# Designing a minibinder against a halobacterial plasmid stabilization protein

The site on this plasmid stabilization protein from Halobacteria poses a mixed chemical problem. It consists mostly of loops, where hydrophobic side chains lie among acidic groups and exposed backbone. A binder has to cover the nonpolar patches while providing partners for the polar groups it takes away from water.

Target sequence: MSQVSRRAYLSRSVLAVVGFVGLSGCSGAPEANSGTTETDGETPTATVSVGPDGEFVFTPGTDEPLTITAGTEVTFVWESDNHNIVVGNQPEGANWEGTPGDESELYDEGYTYEHTFDVPGEYHYWCEPHKSVGMIADIVVEA

Starting binder, 72 residues: QKKAAKKKKKKKKKGGKLTAEDYDDVYDDFIEELEAQGQEYNPDGRISNKETRRINQAIFKKIIAEYLAAAA

Predicted starting complex, target first:
């Protein structure tokens, strides 16, 4: 059931934009197994937890990279105190600056920060006070 | 061993918050503790073994708590 929301109607019948082609062999053979989809009318989004459960990690990002498509807006949500985002390596042409302020500025539980990653490539970043204990992460942005 | 001298710096903070600069002192104490335990440490950072990461973070958190208690 690839495009379920069509039942929602919203006058939105088919706003599910046919770029999704196909459903597996449905009558009408709307196959399309190209089931990759973007949200209808909206930018794709992802969420990263900053310091969940008091662990000094970004989730996802630290244990495995966050992989997104170009144009995705990522919301970083602080789940514990004393974290920031300092950006290291990033693709040419990208201009991600991390959290506001310099590397001494820290933010606490409840803070949110958003950035839209438009330039494909690999982004490396960390939390400055916890870098030494592994609070380091990557984002891979695919075209 | 220089651990006692470093402990005297822990009382810089009021209100239970450390600045990013205070974390330099925390880092030095953390490295000394890892060396005392005979654990190896990679300062450039990524810790791929999750259990090692949890152990190191637990040590780091204990040191932070000592700094905060001295500031209180």
């Amino acid at each position: 059931m690839s495009q379920v929301s069509r039942r929602a109607y919203l006058s939105r019948s088919v706003l599910a934009v046919v770029g999704f082609v196909g459903l597996s062999g449905c009558s009408g053979a709307p196959e399309a197994n190209s089931g990759t989809t973007e949200t209808d009318g909206e930018t794709p989004t992802a969420t990263v937890s900053v310091g969940p459960d008091g662990e000094f990690v970004f989730t996802p990002g630290t244990d495995e990279p966050l992989t997104i498509t170009a144009g995705t807006e990522v919301t970083f949500v602080w789940e514990s105190d004393n974290h920031n985002i300092v950006v290291g390596n990033q693709p040419e042409g990208a201009n991600w600056e991390g959290t506001p302020g310099d590397e001494s500025e820290l933010y606490d539980e409840g803070y949110t920060y958003e950035h839209t990653f438009d330039v494909p490539g690999e982004y490396h970043y960390w939390c400055e006070p916890h870098k030494s204990v592994g609070m380091i992460a990557d984002i891979v942005v695919e075209a | 061993q220089k651990k006692a001298a470093k402990k005297k710096k822990k009382k810089k903070k009021k209100g239970g918050k450390l600045t990013a600069e205070d974390y330099d002192d925390v880092y030095d104490d953390f490295i000394e503790e890892l060396e005392a335990q005979g654990q190896e440490y990679n300062p450039d950072g990524r810790i791929s073994n999750k259990e090692t990461r949890r152990i190191n973070q637990a040590i780091f958190k204990k040191i932070i708590a000592e700094y905060l208690a001295a500031a209180a």

The binder meets the target with two helices and their neighbouring loops. All structures and binding effects here are computed, and none is measured in a laboratory. Each variant is made from the best design so far, called the parent, and its mutations are kept only where stated. Residues belong to the binder unless marked as the target's.

1. This variant has valine in place of Lys17, phenylalanine in place of Arg53 and valine in place of Ile64. Loop residue Lys17 hydrogen-bonds to target Asn82 and forms a salt bridge with target Asp108. On helix 2, Arg53 rests on target Val57 and pairs with target Asp63, while Ile64 grazes target Phe56. The combination is likely a setback. Phe53 lies against target Val57 and Gly134, but both salt bridges disappear, and the new packing probably cannot repay them.

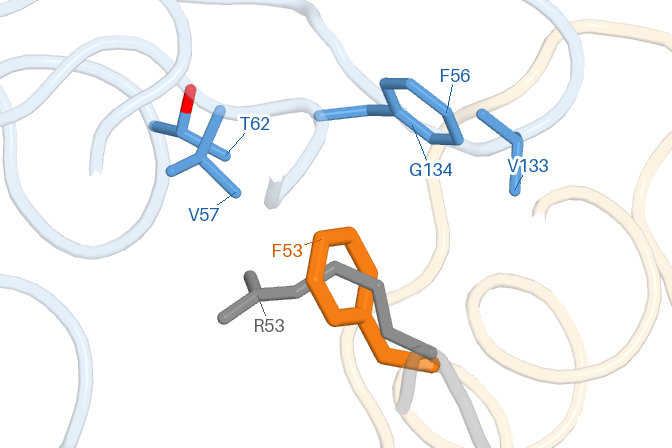
Phenylalanine (orange) in place of Arg53 (gray) near target Val57 and Gly134 (blue), with the parent overlaid on the new pose. Dashes in these pictures mark polar contacts in a single prediction; the text counts only contacts that most of the models share.

2. The mutations are glutamate in place of Asp44, a loop residue with no steady contact, and glutamine in place of Arg53, the partner of target Val57 and Asp63. The predicted interface is worse than the parent's. Both new side chains only skim the target. Glutamine is shorter than arginine and neutral, so the lost charge pair is a plausible cause.

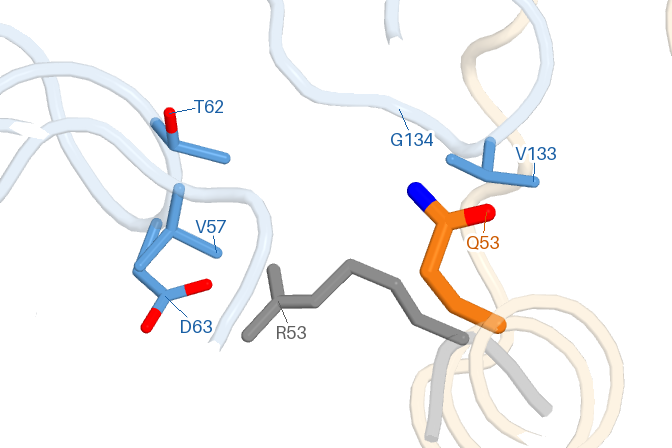
Glutamine in place of Arg53, with target Val57, Asp63 and Val133.

3. Helix 2 takes tyrosine in place of Arg53, arginine in place of Gln57 and methionine in place of Phe60. Arg53 pairs with target Asp63, Gln57 hydrogen-bonds to the backbone of target Phe56 and Val133, and Phe60 covers target His130 and Val133. Modelled target engagement is reduced. No reliable pose emerges, so contacts cannot explain the result.

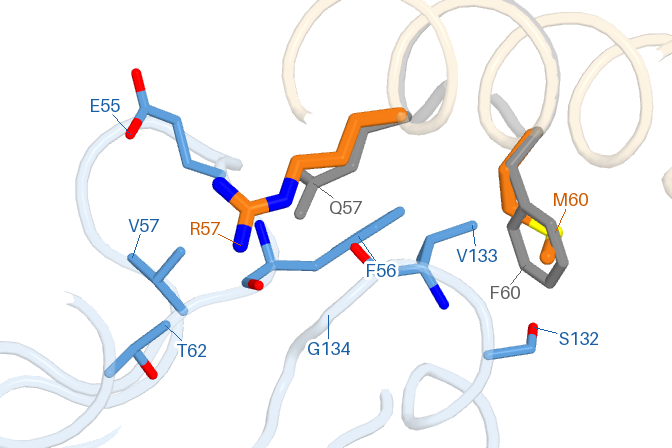
Arginine in place of Gln57 and methionine in place of Phe60, overlaid on the parent's pose near target Phe56 and Val133.

4. This variant has tyrosine in place of Phe30, which meets target Val133 from helix 1, and arginine in place of Lys61, which reaches from helix 2 across target Phe56 to the backbone of target Gly54. The pair is predicted to hinder binding. Both new residues keep those contacts, and Ile47 loses target Gly134, a small difference that leaves the cause unclear.

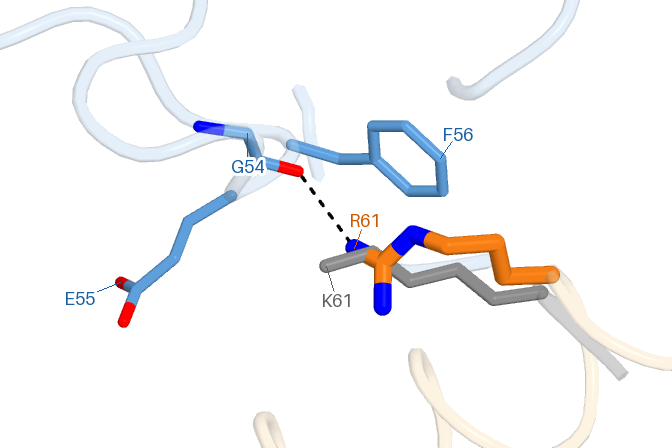
Arginine in place of Lys61, with target Gly54, Glu55 and Phe56.

5. The mutations are tryptophan in place of Tyr27, valine in place of Ile47 and glutamate in place of Gln57. Tyr27 on helix 1 touches target Ser132, loop residue Ile47 covers target Val133 and Gly134, and Gln57 bridges two target loops. Predicted affinity falls below the parent's. Trp27 and Val47 make little or no contact, and Glu57 keeps the backbone bond to target Phe56 but loses that to target Val133. Thinner packing and the loss of glutamine's hydrogen-bond donor may both contribute.

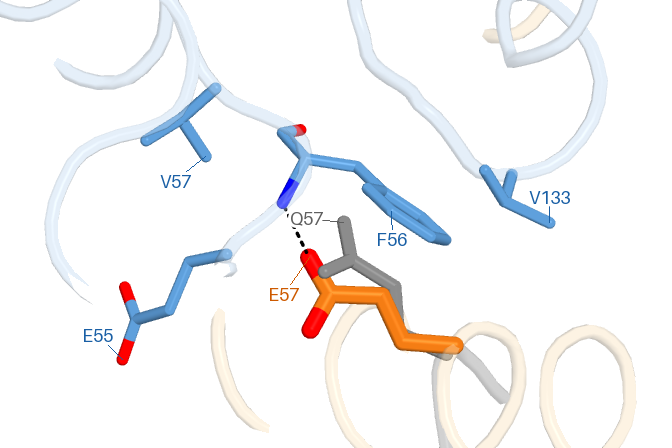
Glutamate in place of Gln57, with target Glu55, Phe56 and Val133.

6. Here leucine stands in place of Ile47, histidine in place of Arg53 and valine in place of Lys61, whose contacts include target Val133, Asp63 and Gly54, respectively. Computed binding worsens greatly. The pose is too uncertain to interpret, though shortening two basic side chains could plausibly break their polar contacts.

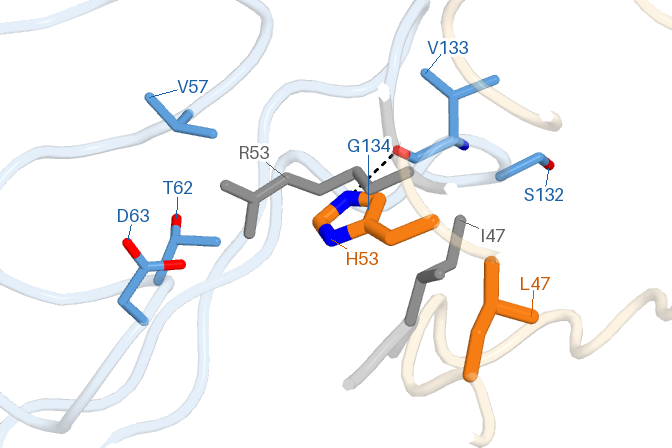
Histidine in place of Arg53 and leucine in place of Ile47, with target Val57, Asp63 and Val133.

7. This variant has tyrosine in place of Phe30, which rests on target Val133, and proline in place of Ser48, a loop residue without steady contact. It is likely an improvement and becomes the parent. Tyr30 keeps its packing, and Gly45 gains a backbone-to-backbone hydrogen bond with target Gly134. Proline stays off the target but may hold the loop in a useful shape, although neither mutation is tested alone.

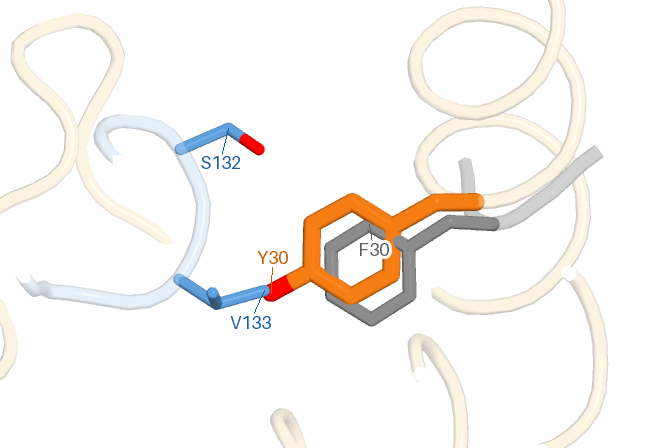
Tyrosine in place of Phe30, with target Ser132 and Val133.

8. The mutations are leucine in place of Asp28, valine in place of Arg46 and glutamate in place of Thr52. Only loop residue Arg46 engages the target, bonding to its His124, lying on its Ile136 and pairing with its Asp138. The interface is likely worse than the parent's. Val46 merely brushes target Ile136, and the two helix positions remain out of contact. Losing arginine's interactions probably outweighs the contacts Tyr23 gains with target Asn82 and Leu106.

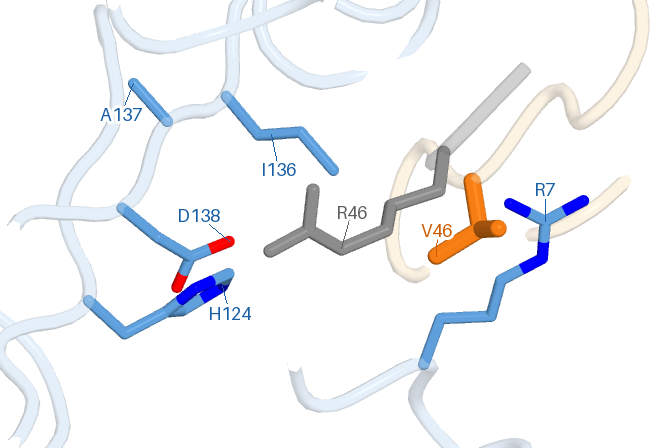
Valine in place of Arg46, with target His124, Ile136 and Asp138.

9. This variant has phenylalanine in place of Lys17, lysine in place of Arg46 and methionine in place of Lys61. Their polar partners include target Asp108, Asp138 and Gly54, respectively. Predicted engagement is sharply reduced. The pose shifts, and although Phe17 and Met61 still lie against the target, all three positions lose their polar bonds, which likely explains the drop.

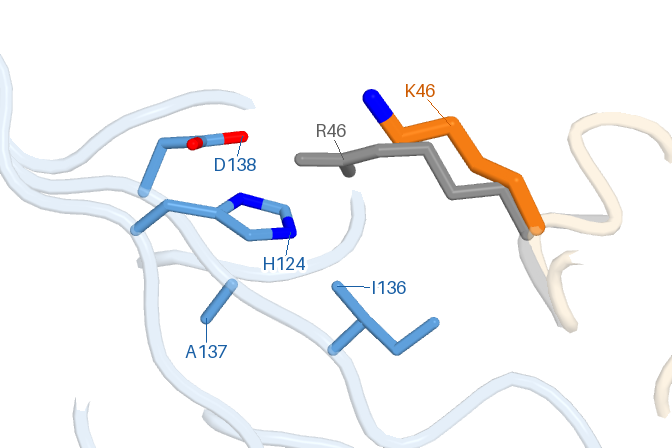
Lysine in place of Arg46, with target His124, Ile136 and Asp138.

10. The mutations are phenylalanine in place of Ile47, alanine in place of Lys61 and aspartate in place of Lys62. Ile47 covers target Val133 and Gly134, Lys61 engages target Gly54 and Phe56, and Lys62 has no steady partner. The set is expected to hinder binding severely. Phe47 keeps only target Val133, Ala61 loses its hydrogen bond, and Gly45 and Arg46 lose their polar contacts. The damage seems spread across the loop and helix 2.

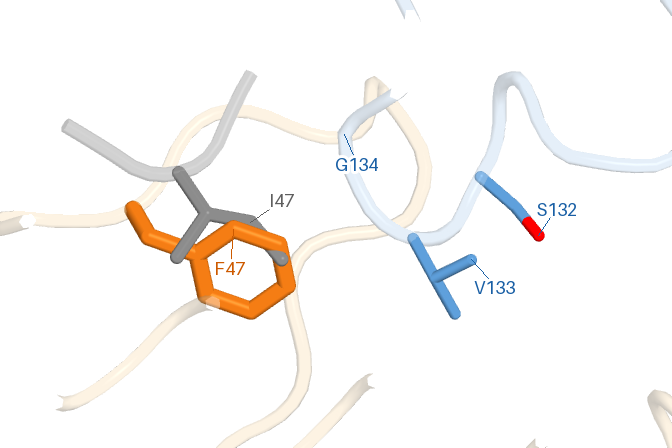
Phenylalanine in place of Ile47, with target Ser132, Val133 and Gly134.

11. This variant has histidine in place of Lys17, valine in place of Ala20 and tyrosine in place of Gly45. Lys17 engages target Asn82 and Asp108, Ala20 on helix 1 grazes target Ser104, and Gly45 bonds to target Gly134. Computed affinity is diminished. His17 hydrogen-bonds to target Asp108 and Val20 meets target Ser104, but the pose shifts and positions 45 and 46 lose their contacts. The loop may not accommodate a ring where glycine sits.

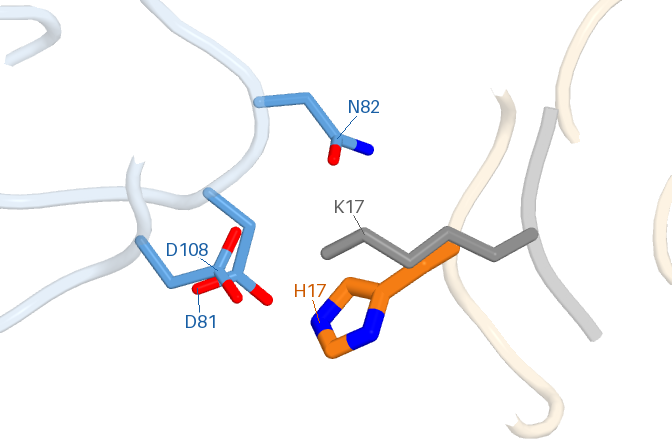
Histidine in place of Lys17, with target Asp81, Asn82 and Asp108.

12. The mutations are glutamate in place of Tyr27, histidine in place of Asn56 and aspartate in place of Lys62. Tyr27 rests on target Ser132, while on helix 2 Asn56 brushes target Val133 and Lys62 has no steady partner. Predicted binding improves greatly, and this variant becomes the parent. Glu27 hydrogen-bonds to target Ser132 and Tyr41 settles against it, while Gly45 and Arg46 lose their hydrogen bonds. His56 and Asp62 add no contacts. A carboxylate may suit the polar serine better than a ring does, but its contribution is not isolated.

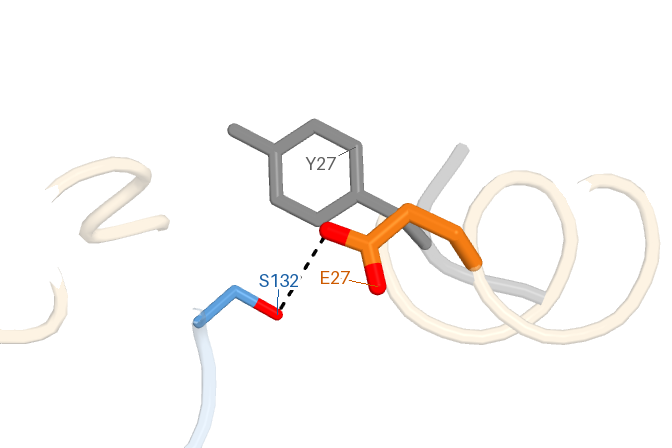
Glutamate in place of Tyr27, with target Ser132.

13. This variant has methionine in place of Pro43, phenylalanine in place of Lys50 and alanine in place of Arg53. Loop residue Pro43 skims target Lys131 and Ser132, and both basic residues pair with target Asp63 from helix 2. It is likely a large setback. Met43 adds nothing, Phe50 lies against target Asp63, and Ala53 loses contact. Trading that acid's two countercharges for a nonpolar neighbour is probably costly.

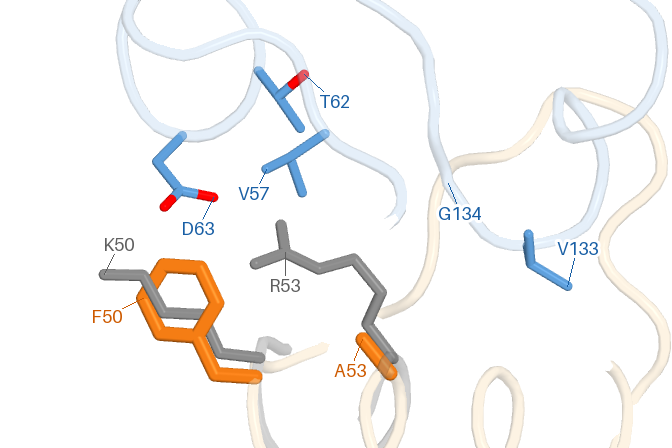
Alanine in place of Arg53 and phenylalanine in place of Lys50, with target Val57 and Asp63.

14. The mutations are leucine in place of Asp28, which lacks steady contact, and valine in place of Arg46, which now only grazes target His124 and Ile136. The predicted interface is about equal to the parent's. Leu28 stays off the target and Val46 brushes target Ile136. Unlike in variant 8, arginine has no polar bonds to lose, which may explain the difference, though that variant also changes Thr52.

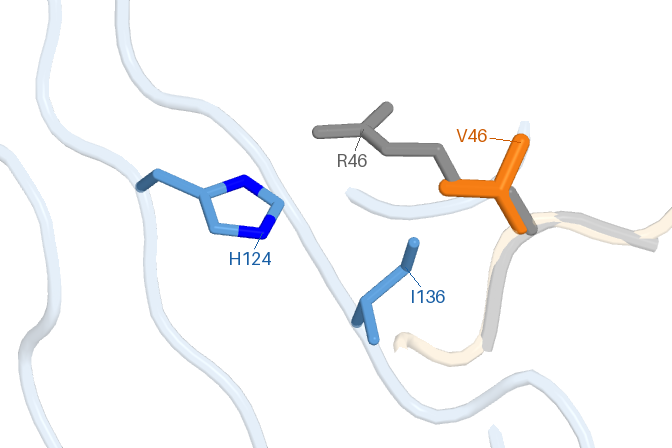
Valine in place of Arg46, with target His124 and Ile136.

15. This variant has leucine in place of Glu27, tryptophan in place of Asp44 and tyrosine in place of Gly45. Glu27 bonds to target Ser132, and both loop residues lightly touch target Lys131 and Ile136. Modelled engagement is greatly reduced. The pose shifts, Trp44 meets target Ser13, and target Ser132 loses both the hydrogen bond and its contact with Tyr41. Loop bulk and the missing carboxylate could each be responsible.

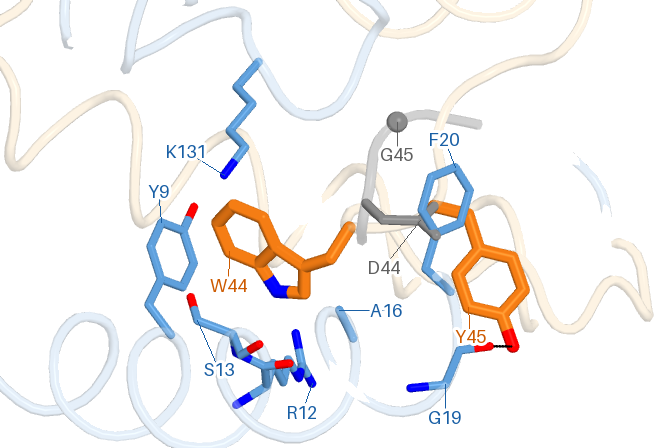
Tyrosine in place of Gly45 and tryptophan in place of Asp44 near target Ser13 and Lys131, with the parent overlaid on the new pose.

16. The mutations are lysine in place of Arg46, leucine in place of Phe60 and aspartate in place of Ile64. Phe60 covers target His130 and Val133, while the others make only glancing contact. The set is predicted to be binding-neutral. Lys46 and Asp64 remain peripheral, and Leu60 sits against target Phe56 and Val133, apparently exchanging one packing arrangement for a comparable one.

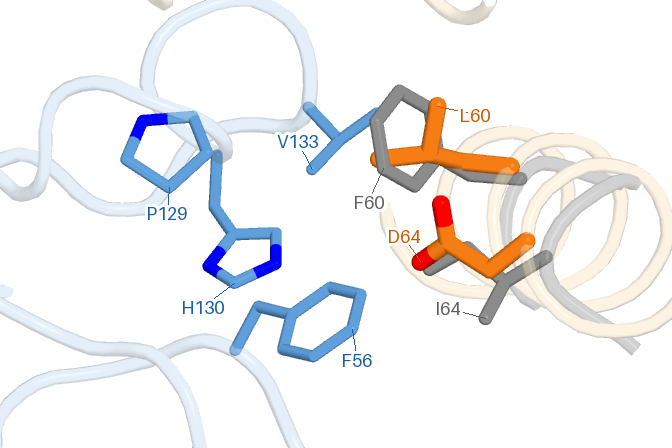
Leucine in place of Phe60 and aspartate in place of Ile64, with target Phe56, His130 and Val133.

17. This variant has phenylalanine in place of Ile47, which touches target Val133, and arginine in place of Ala58, a helix 2 residue without steady contact. Predicted affinity is roughly retained. Phe47 covers target Val133 and Gly134, and Arg58 finds no partner. The ring is tolerated in this parent, suggesting that it alone may not account for variant 10.

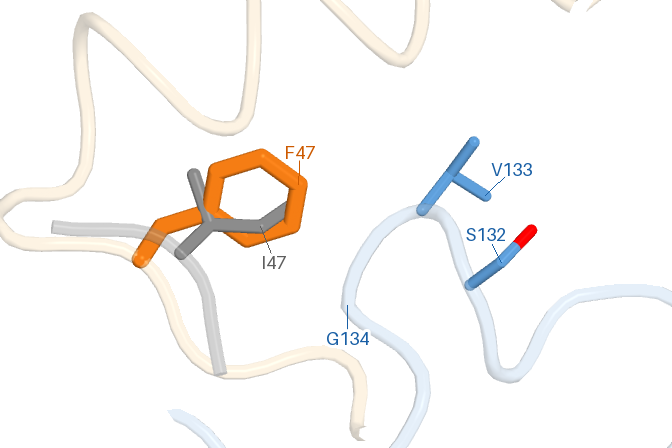
Phenylalanine in place of Ile47, with target Val133 and Gly134.

18. The mutations are aspartate in place of Gly45, glutamate in place of Gln57 and tryptophan in place of Phe60. Gly45 skims the loop around target Gly134, Gln57 bonds to target Phe56 and Val133, and Phe60 covers target His130 and Val133. Computed binding worsens greatly. Trp60 packs broadly and Asp44 pairs with target Lys131, but the pose shifts and Glu57 again loses target Val133. Placing its charge against target Glu55 may add to the cost.

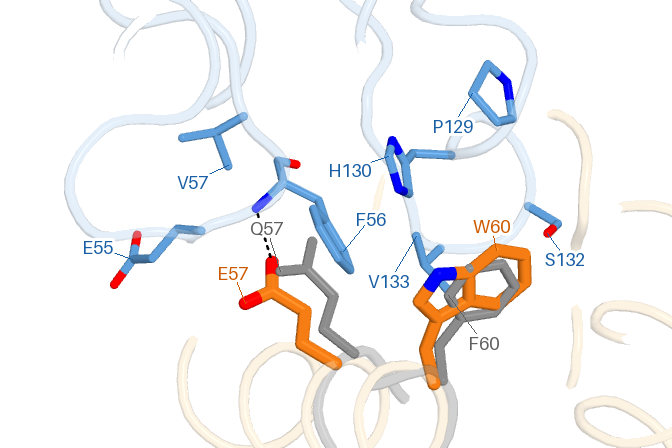
Tryptophan in place of Phe60 and glutamate in place of Gln57, with target Glu55, Phe56, His130 and Val133.

The best design is variant 12, which has a confidently modelled interface and is predicted to bind far better than the start. It carries glutamate in place of Tyr27, tyrosine in place of Phe30, proline in place of Ser48, histidine in place of Asn56 and aspartate in place of Lys62.

Final sequence: QKKAAKKKKKKKKKGGKLTAEDYDDVEDDYIEELEAQGQEYNPDGRIPNKETRRIHQAIFKDIIAEYLAAAA

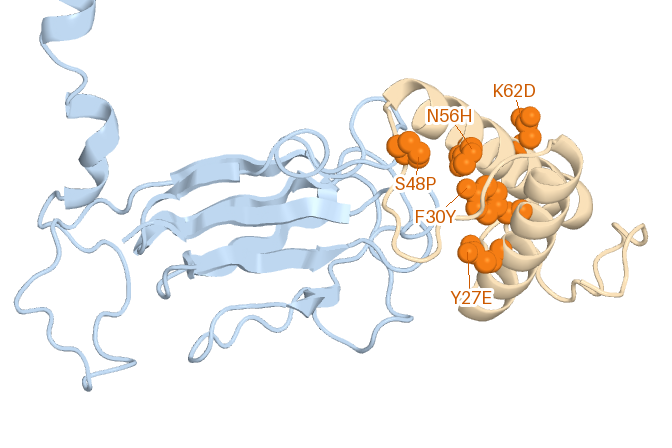
The final complex, with the target pale blue, the binder pale orange and the side chains that differ from the start as orange spheres.

The predictions favor long basic side chains facing the target's acids: Lys17 at target Asp108, and Lys50 and Arg53 at target Asp63. They also favor hydrogen-bond donors for exposed backbone, with Gln57 bridging target Phe56 and Val133 and Lys61 reaching target Gly54. Around target Ser132 and Val133, the preferred arrangement is a polar Glu27 alongside packing from Tyr30, Tyr41 and hydrophobic residues at 47 and 60, where some variation is tolerated. Tyr23 covers target Leu106 and Pro129 but is never varied.

Because the mutations come in groups, these preferences are inferences. With that limit, the predictions favor keeping glycine at 45 in the loop that carries Pro48, and avoiding an acid at 57, neutral residues at 17, 50 and 53, and nonpolar residues at 61.